Changing a nanobody against TnpV

The target is the bacterial protein TnpV, or possibly one domain of it. Its binding site is mostly helical, with a short stretch of loop.

Target sequence: MSILERLYDGKVYPCEEILPQNYAEYRAISGQVGNDYEYLLKELSPEQLKRFEEMDKGRTKLSTIQAYANFEYGFKLGAMLMNEVFSNHQEVKE

Starting nanobody: QVQLVESGGGLVQAGGSLRLSCAVSGRTAVLKELGWFRQAPGKEREFVATIRADSGRTLYADSVKGRFTISRDTAKNMVFLQMNSLKIEDTALYYCAVSYVGSGFGRLFEDLVNYWGQGTQVTVSS

Folding the sequences together gives this model.
Amino acid sequence: MSILERLYDGKVYPCEEILPQNYAEYRAISGQVGNDYEYLLKELSPEQLKRFEEMDKGRTKLSTIQAYANFEYGFKLGAMLMNEVFSNHQEVKE
Amino acid sequence: QVQLVESGGGLVQAGGSLRLSCAVSGRTAVLKELGWFRQAPGKEREFVATIRADSGRTLYADSVKGRFTISRDTAKNMVFLQMNSLKIEDTALYYCAVSYVGSGFGRLFEDLVNYWGQGTQVTVSS
Repeated sequence: MSILERLYDGKVYPCEEILPQNYAEYRAISGQVGNDYEYLLKELSPEQLKRFEEMDKGRTKLSTIQAYANFEYGFKLGAMLMNEVFSNHQEVKE
Repeated sequence: QVQLVESGGGLVQAGGSLRLSCAVSGRTAVLKELGWFRQAPGKEREFVATIRADSGRTLYADSVKGRFTISRDTAKNMVFLQMNSLKIEDTALYYCAVSYVGSGFGRLFEDLVNYWGQGTQVTVSS
């Protein structure tokens, strides 16, 4: 299926089609982070837990912002490269 | 500690609709991704739908796109799965699932799930 057919059919999902190259490492770290969540949720006082939850929410949002910035940069770079290739090809035989 | 209780399963005729609910209790503010999986008899558990807590973005398995809708009521700590145009192959035990980390790339893989519900049975008859 061509990229145009995928676009027409609504089957292009950039944020959902990206896979980490090292998924085994991602999974392992995710497991450790999960264990740390369990520990902290059990052991922290209500006041400490509120502070932790606010920090955690902020870090998650920062990660999301950075992920989009990286996607946007990569997309624009690819478009710029193609534009230079095709514009120069169109203009000059020499 | 997070607990998940599904409800809303049952018997429905093909072409019909059903709405599943998942009550999420405990310390829910740290959950990053919530979703639904299903397991048909004799088959592996498979991804159905997910919703990201930070953005509200949703992702669906190809087999259910256009028919199922995941949604969340954050105030009530509820996750829903609206299932329309049900098919016999949708028959399965449906599980609510949540993750502290999520996939980062939308699709929630089974081995990233931190908590599962008990499951609610959906049976679609012809």

All structures and binding effects here, however plausible, are computed rather than measured. Numbering is sequential along each chain, without an antibody scheme. Residues belong to the binder unless marked as the target's. Each mutant is built on the current lead, initially the starting nanobody.

Problem: What do S103I, G104M and F105G do to predicted affinity?

Solution: Nothing meaningful, so the current lead stays. In CDR3, removing Phe105 sacrifices packing against target Ile18, Leu19 and Pro20. Ile103 now meets target Pro20 and Tyr26, and Met104 reaches target Ser63 and Thr64, perhaps compensating.

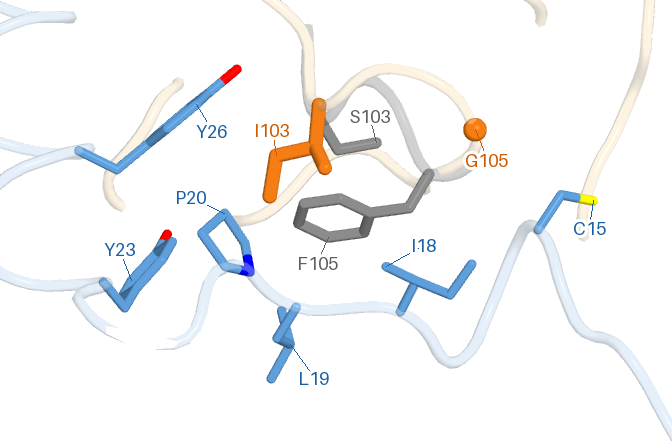
F105G and S103I near target Pro20 and Tyr26, with old side chains gray, new ones orange and target residues blue. Only one of the repeated predictions is pictured each time, with dashes for its possible hydrogen bonds; the text goes by what most predictions agree on, which may be fewer bonds.

Problem: Is a mutant with V30I, G104M, F105G and Y115R at least as good as the current lead?

Solution: Yes, it is predicted to surpass it, and becomes the current lead. Met104 now lies against target Pro20 and Tyr26, plausibly replacing some of Phe105's hydrophobic packing. Arg115 forms a salt bridge with target Glu38 where tyrosine made a hydrogen bond, and Ile30 keeps valine's partners. No single change can take the credit.

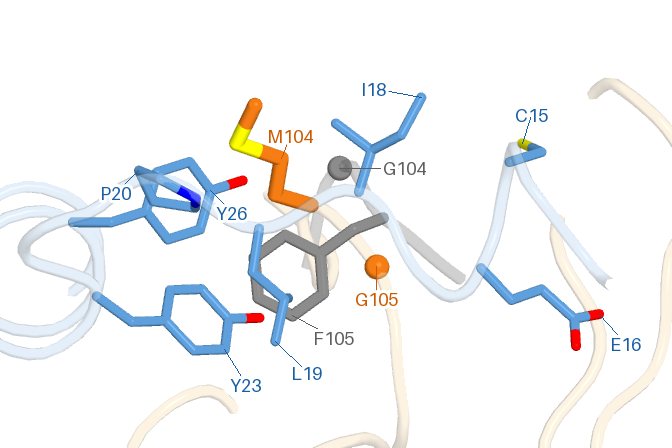
F105G and G104M near target Pro20, Tyr23 and Tyr26.

Problem: Would adopting R57I, G102I and S103Y improve the binder?

Solution: No, a large setback is predicted. Arg57 had rested against target Cys15 and Glu16, and Gly102's backbone had bonded to target Tyr26. The mutant cannot be placed reliably, so its contacts offer no explanation.

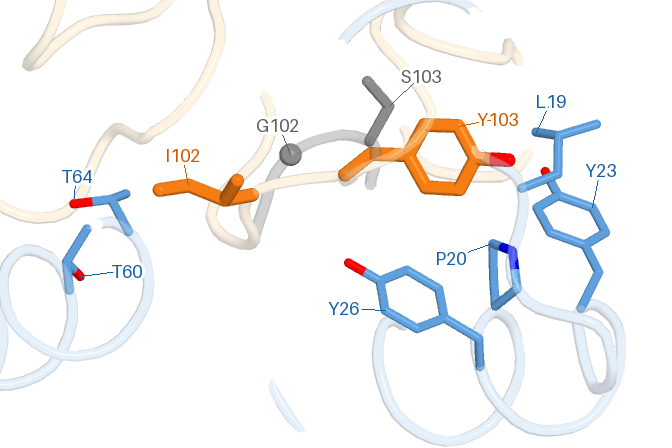
S103Y and G102I with target Tyr23, Tyr26 and Thr60.

Problem: Does a mutant with V101L, G102E and S103I hold the target more tightly?

Solution: Yes, by prediction, and it becomes the current lead. The longer Leu101 keeps target Ser30 and Val33 and also reaches target Tyr37. Glu102 trades glycine's backbone bond to target Tyr26 for contact with target Thr60 and a hydrogen bond to target Thr64, whose hydroxyl suits a carboxylate. Ile103 makes little contact, while Met104 spreads onto target Ile18 and Leu19.

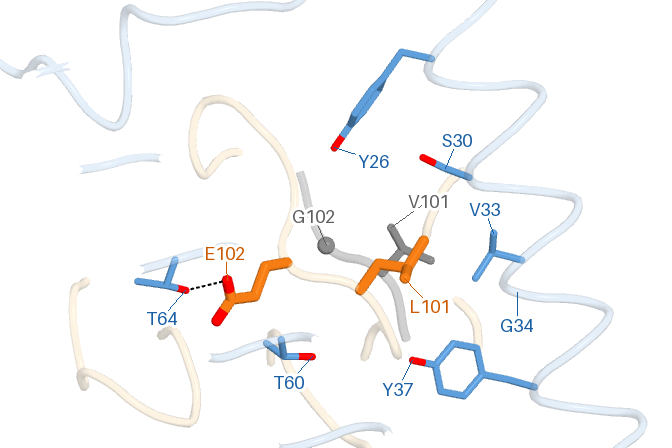
V101L and G102E near target Val33, Tyr37 and Thr64.

Problem: Would L101S, E102Q, I103E and F109A hurt binding?

Solution: Yes, they are predicted to hurt. Gln102 retains glutamate's contacts, but Leu101's packing disappears, as does Phe109's against target Tyr23. New hydrogen bonds, including Ser101 to target Ser30 and Glu103 to target Tyr23, apparently cannot repay the lost hydrophobic contact.

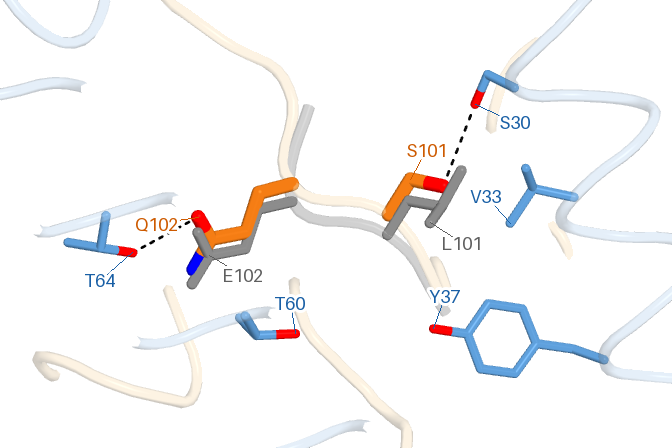
E102Q and L101S near target Ser30, Val33 and Thr64.

Problem: How do T58E, Y100M and L112S affect affinity?

Solution: They lower predicted affinity sharply. Met100 preserves tyrosine's packing but has no hydroxyl to bond with target Glu38. The small Ser112 loses leucine's contact with target Arg27, and Glu102's bond to target Thr64 also goes. Any of these could matter; position 58 stays peripheral.

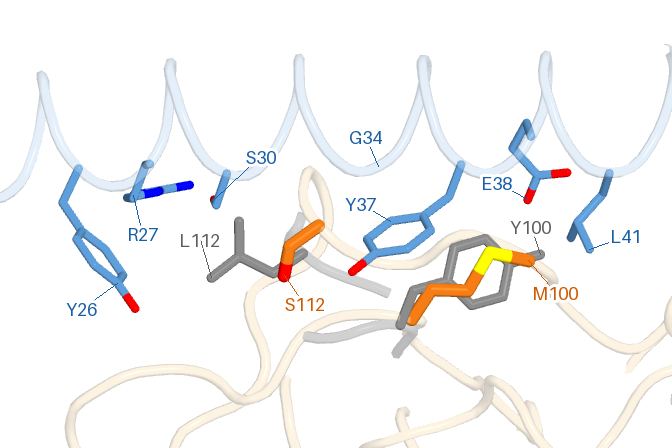
Y100M and L112S near target Arg27, Tyr37 and Glu38.

Problem: Does a mutant with I103L, G105K and N114A at least match the current lead?

Solution: No, it is predicted to fall far short. These positions hardly engage the target before or after, so direct contacts explain little. Replacing a flexible glycine may strain CDR3, where Met104 loses a backbone bond to target Tyr26.

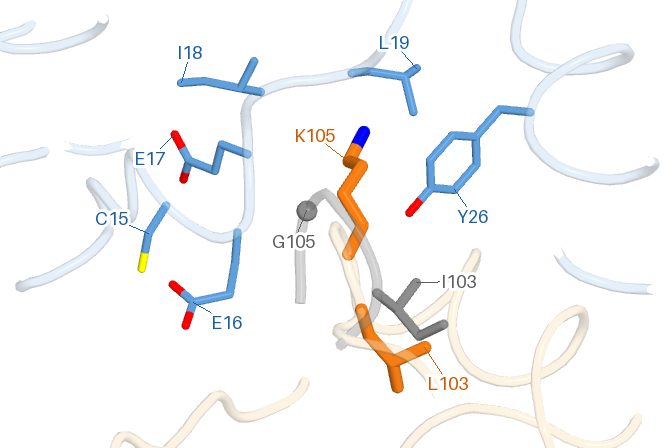
G105K and I103L near target Glu16, Glu17 and Tyr26.

Problem: Would switching to a mutant with A29Y, Y100W and E102A be an improvement?

Solution: No, it is a major predicted setback. The changes remove the groups that hydrogen-bond to target Glu38 and Thr64 and add bulk beside target Glu53. Without a trustworthy model of the complex, the cause remains open.

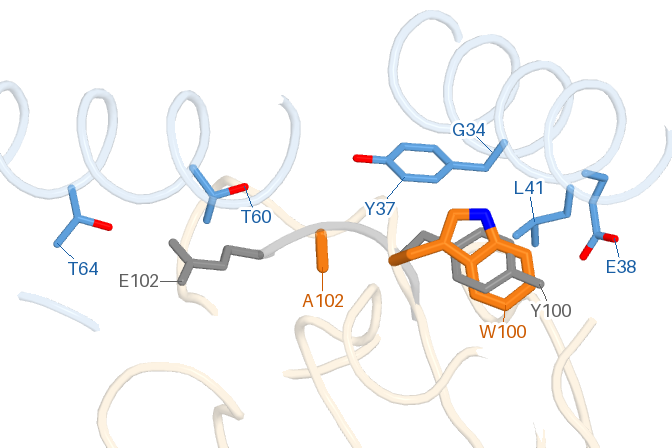
Y100W and E102A, overlaid on the earlier pose, with target Glu38 and Thr64.

Problem: Do I30V, K32R and F109V tighten the binder's grip?

Solution: Seemingly not; its predicted grip loosens greatly. Val30 still meets target Tyr37 and Leu41, and Arg32 keeps the salt bridge to target Asp56. Packing is lost between position 109 and target Tyr23, and between Glu102 and target Thr60, modest differences that hardly explain such a drop.

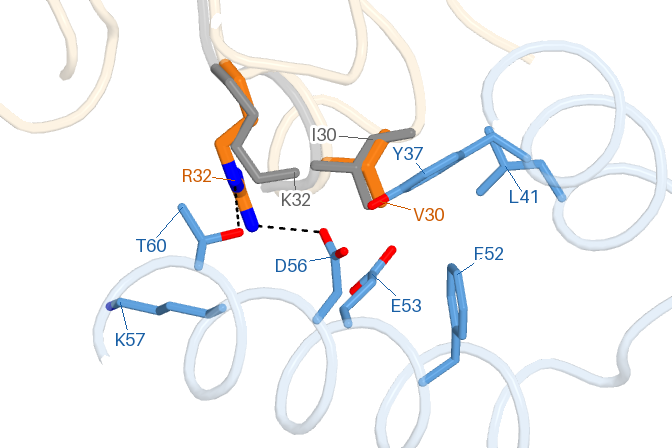
I30V and K32R near target Tyr37, Leu41 and Asp56.

Problem: Would A29F, R57K, L59Y and D111N hurt how the binder sticks?

Solution: Yes, they are predicted to hurt badly. In the current lead, Arg57 and Asp111 form salt bridges with target Glu16 and Arg27, respectively. Neutral Asn111 cannot keep its bridge, and the new rings may crowd the interface, but no dependable pose emerges to check this.

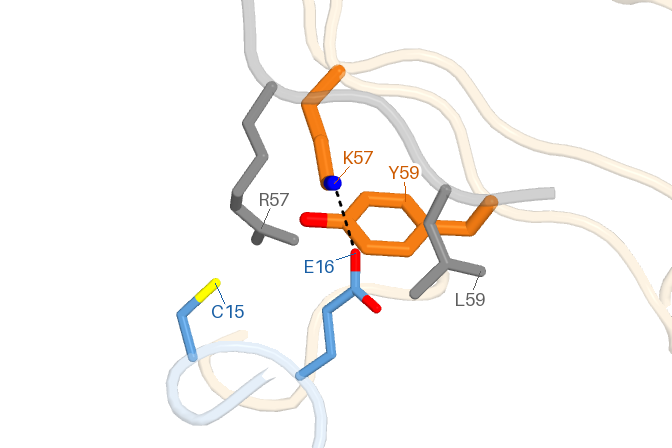
R57K and L59Y with target Cys15 and Glu16.

Problem: What do K32I, R57G and G106L do to affinity?

Solution: They greatly lower it in the prediction. The binder sits differently, with Leu106 against target Tyr37, Phe52 and Asp56. The salt bridges from Lys32 to target Asp56 and from Arg57 to target Glu16 are gone, suggesting that these charges help orient it.

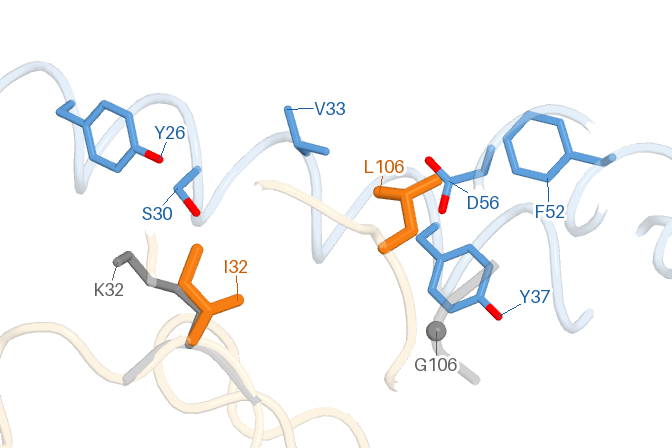
G106L and K32I with target Tyr37, Phe52 and Asp56, the old binder overlaid on the new pose.

Problem: With the current lead as the bar, does a mutant with E33D, A53S and D54L clear it?

Solution: Yes, it is predicted to do better, and becomes the current lead. In CDR2, Asp54 only grazed target Thr64, whereas Leu54 leans on target Lys61, whose long hydrocarbon stem can suit leucine. Asp33 and Ser53 make no consistent target contact, though they could act indirectly. Asp111 gains a hydrogen bond to target Tyr23 as Phe109's packing there fades.

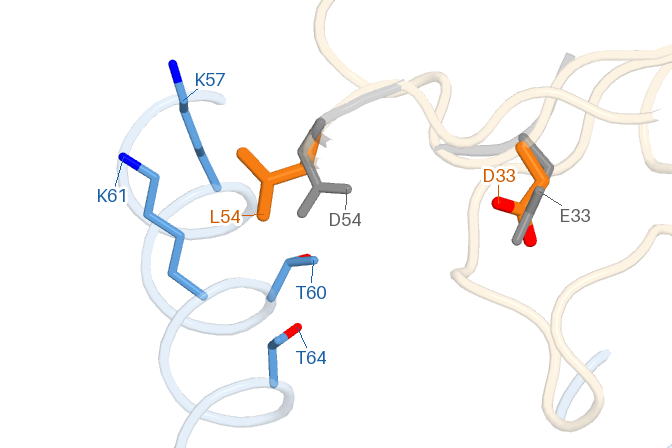
D54L and E33D with target Thr60, Lys61 and Thr64.

Problem: Would adopting R27K, L59R, D111W and L112Q improve on the current lead?

Solution: No, a large setback is expected. Lys27 loses arginine's salt bridge to target Glu53. Trp111 forfeits the bridge to target Arg27 and the hydrogen bond to target Tyr23. Both leucines' packing also vanishes, so charge pairing and hydrophobic contact probably suffer together.

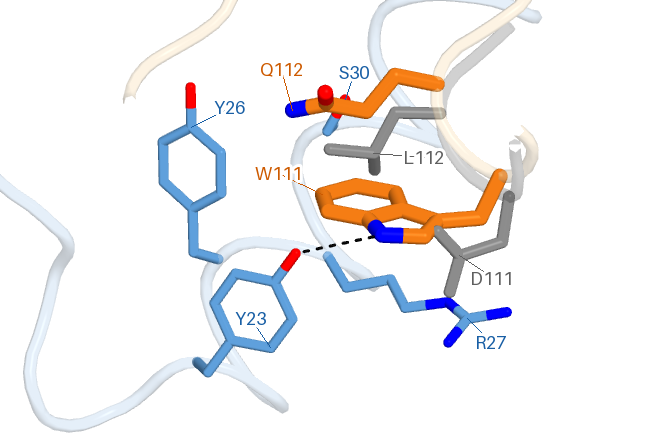
D111W and L112Q near target Tyr23, Tyr26 and Arg27.

Problem: Does a mutant with R27W, I30N and R57M hold on more tightly?

Solution: Seemingly not; its computed grip is far weaker, and its placement is uncertain. Tryptophan cannot replace the salt bridge to target Glu53, and polar Asn30 may poorly suit target Tyr37 and Leu41, where isoleucine sat.

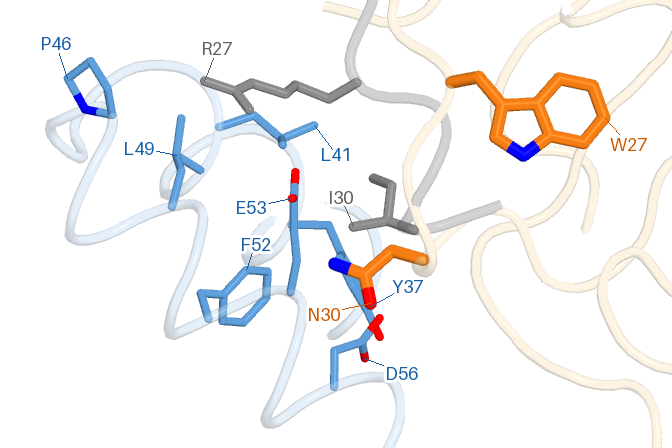
I30N and R27W, overlaid on the earlier pose, with target Tyr37, Leu41 and Glu53.

Problem: Would M104F, G106F and F109S hurt binding?

Solution: Yes, weaker binding is predicted. Phe104 leaves methionine's patch at target Ile18, Leu19, Pro20 and Tyr26 for target Thr64 and Ala67. Phe106 only skims the surface, and Ser109's new hydrogen bond to target Tyr23 apparently cannot offset the vacated patch.

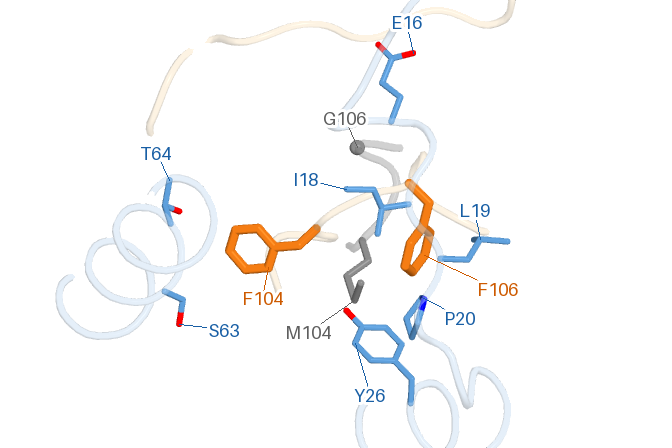
M104F and G106F near target Leu19, Pro20 and Thr64.

Problem: How does affinity respond to I103S, M104P, F109Q and R115Y?

Solution: It is predicted to fall. Compact Pro104 keeps target Pro20 and Tyr26 but loses the backbone bond and misses target Ile18 and Leu19. Tyr115 exchanges the salt bridge to target Glu38 for a hydrogen bond and packing. Either could contribute, while positions 103 and 109 remain marginal.

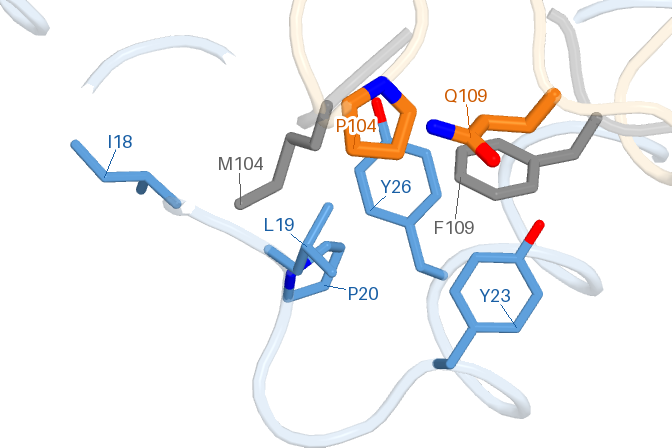
M104P and F109Q near target Pro20, Tyr23 and Tyr26.

Problem: Is a mutant with Y100G, I103L and L112Q at least the current lead's equal?

Solution: No, it is predicted to fall far short, and no reliable complex emerges. Likely costs are Tyr100's contacts with target Tyr37 and Glu38, and Leu112's hydrophobic fit against target Tyr23, Tyr26 and Arg27.

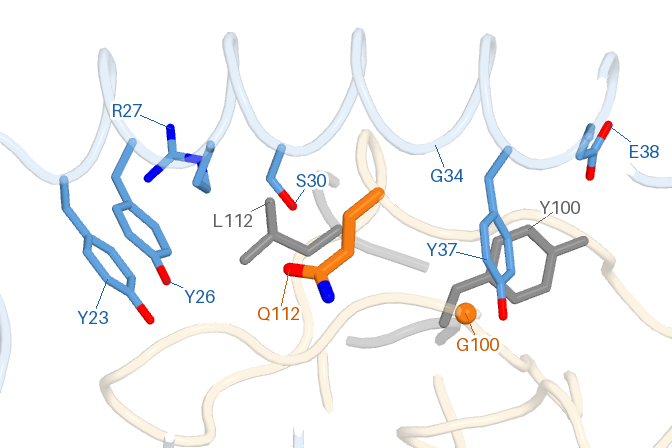
L112Q and Y100G with target Tyr26, Tyr37 and Glu38.

The best design is the current lead established by E33D, A53S and D54L, which also inherits V30I, V101L, G102E, S103I, G104M, F105G and Y115R. It is predicted to be far better than the start, with a confidently modelled interface.

Final sequence: QVQLVESGGGLVQAGGSLRLSCAVSGRTAILKDLGWFRQAPGKEREFVATIRSLSGRTLYADSVKGRFTISRDTAKNMVFLQMNSLKIEDTALYYCAVSYLEIMGGRLFEDLVNRWGQGTQVTVSS

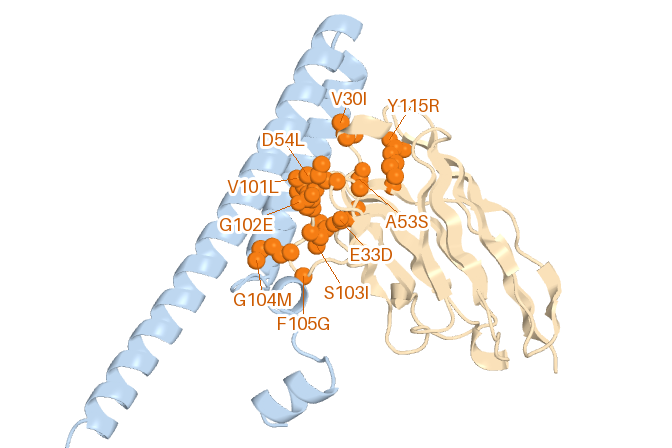
The final complex, with the target pale blue, the binder pale orange and side chains that differ from the start as orange spheres.

Because the changes come in groups, preferences at single positions are inferences. The predictions favor hydrophobic side chains across the site: Ile30 against target Tyr37 and Leu41, Leu54 against target Lys61, Leu101 against target Val33, Met104 along the target's Ile18 to Pro20 loop, and Leu112 against target Tyr23 and Tyr26. They also favor complementary charges, with Arg27, Lys32 and Arg115 facing target Glu53, Asp56 and Glu38, respectively, and Asp111 facing target Arg27. Tyr100 and Glu102 supply hydrogen bonds to target Glu38 and Thr64. The predictions argue against removing these pairings, replacing Gly105 or Gly106 with bulky residues, or trading hydrophobic packing for small or polar side chains.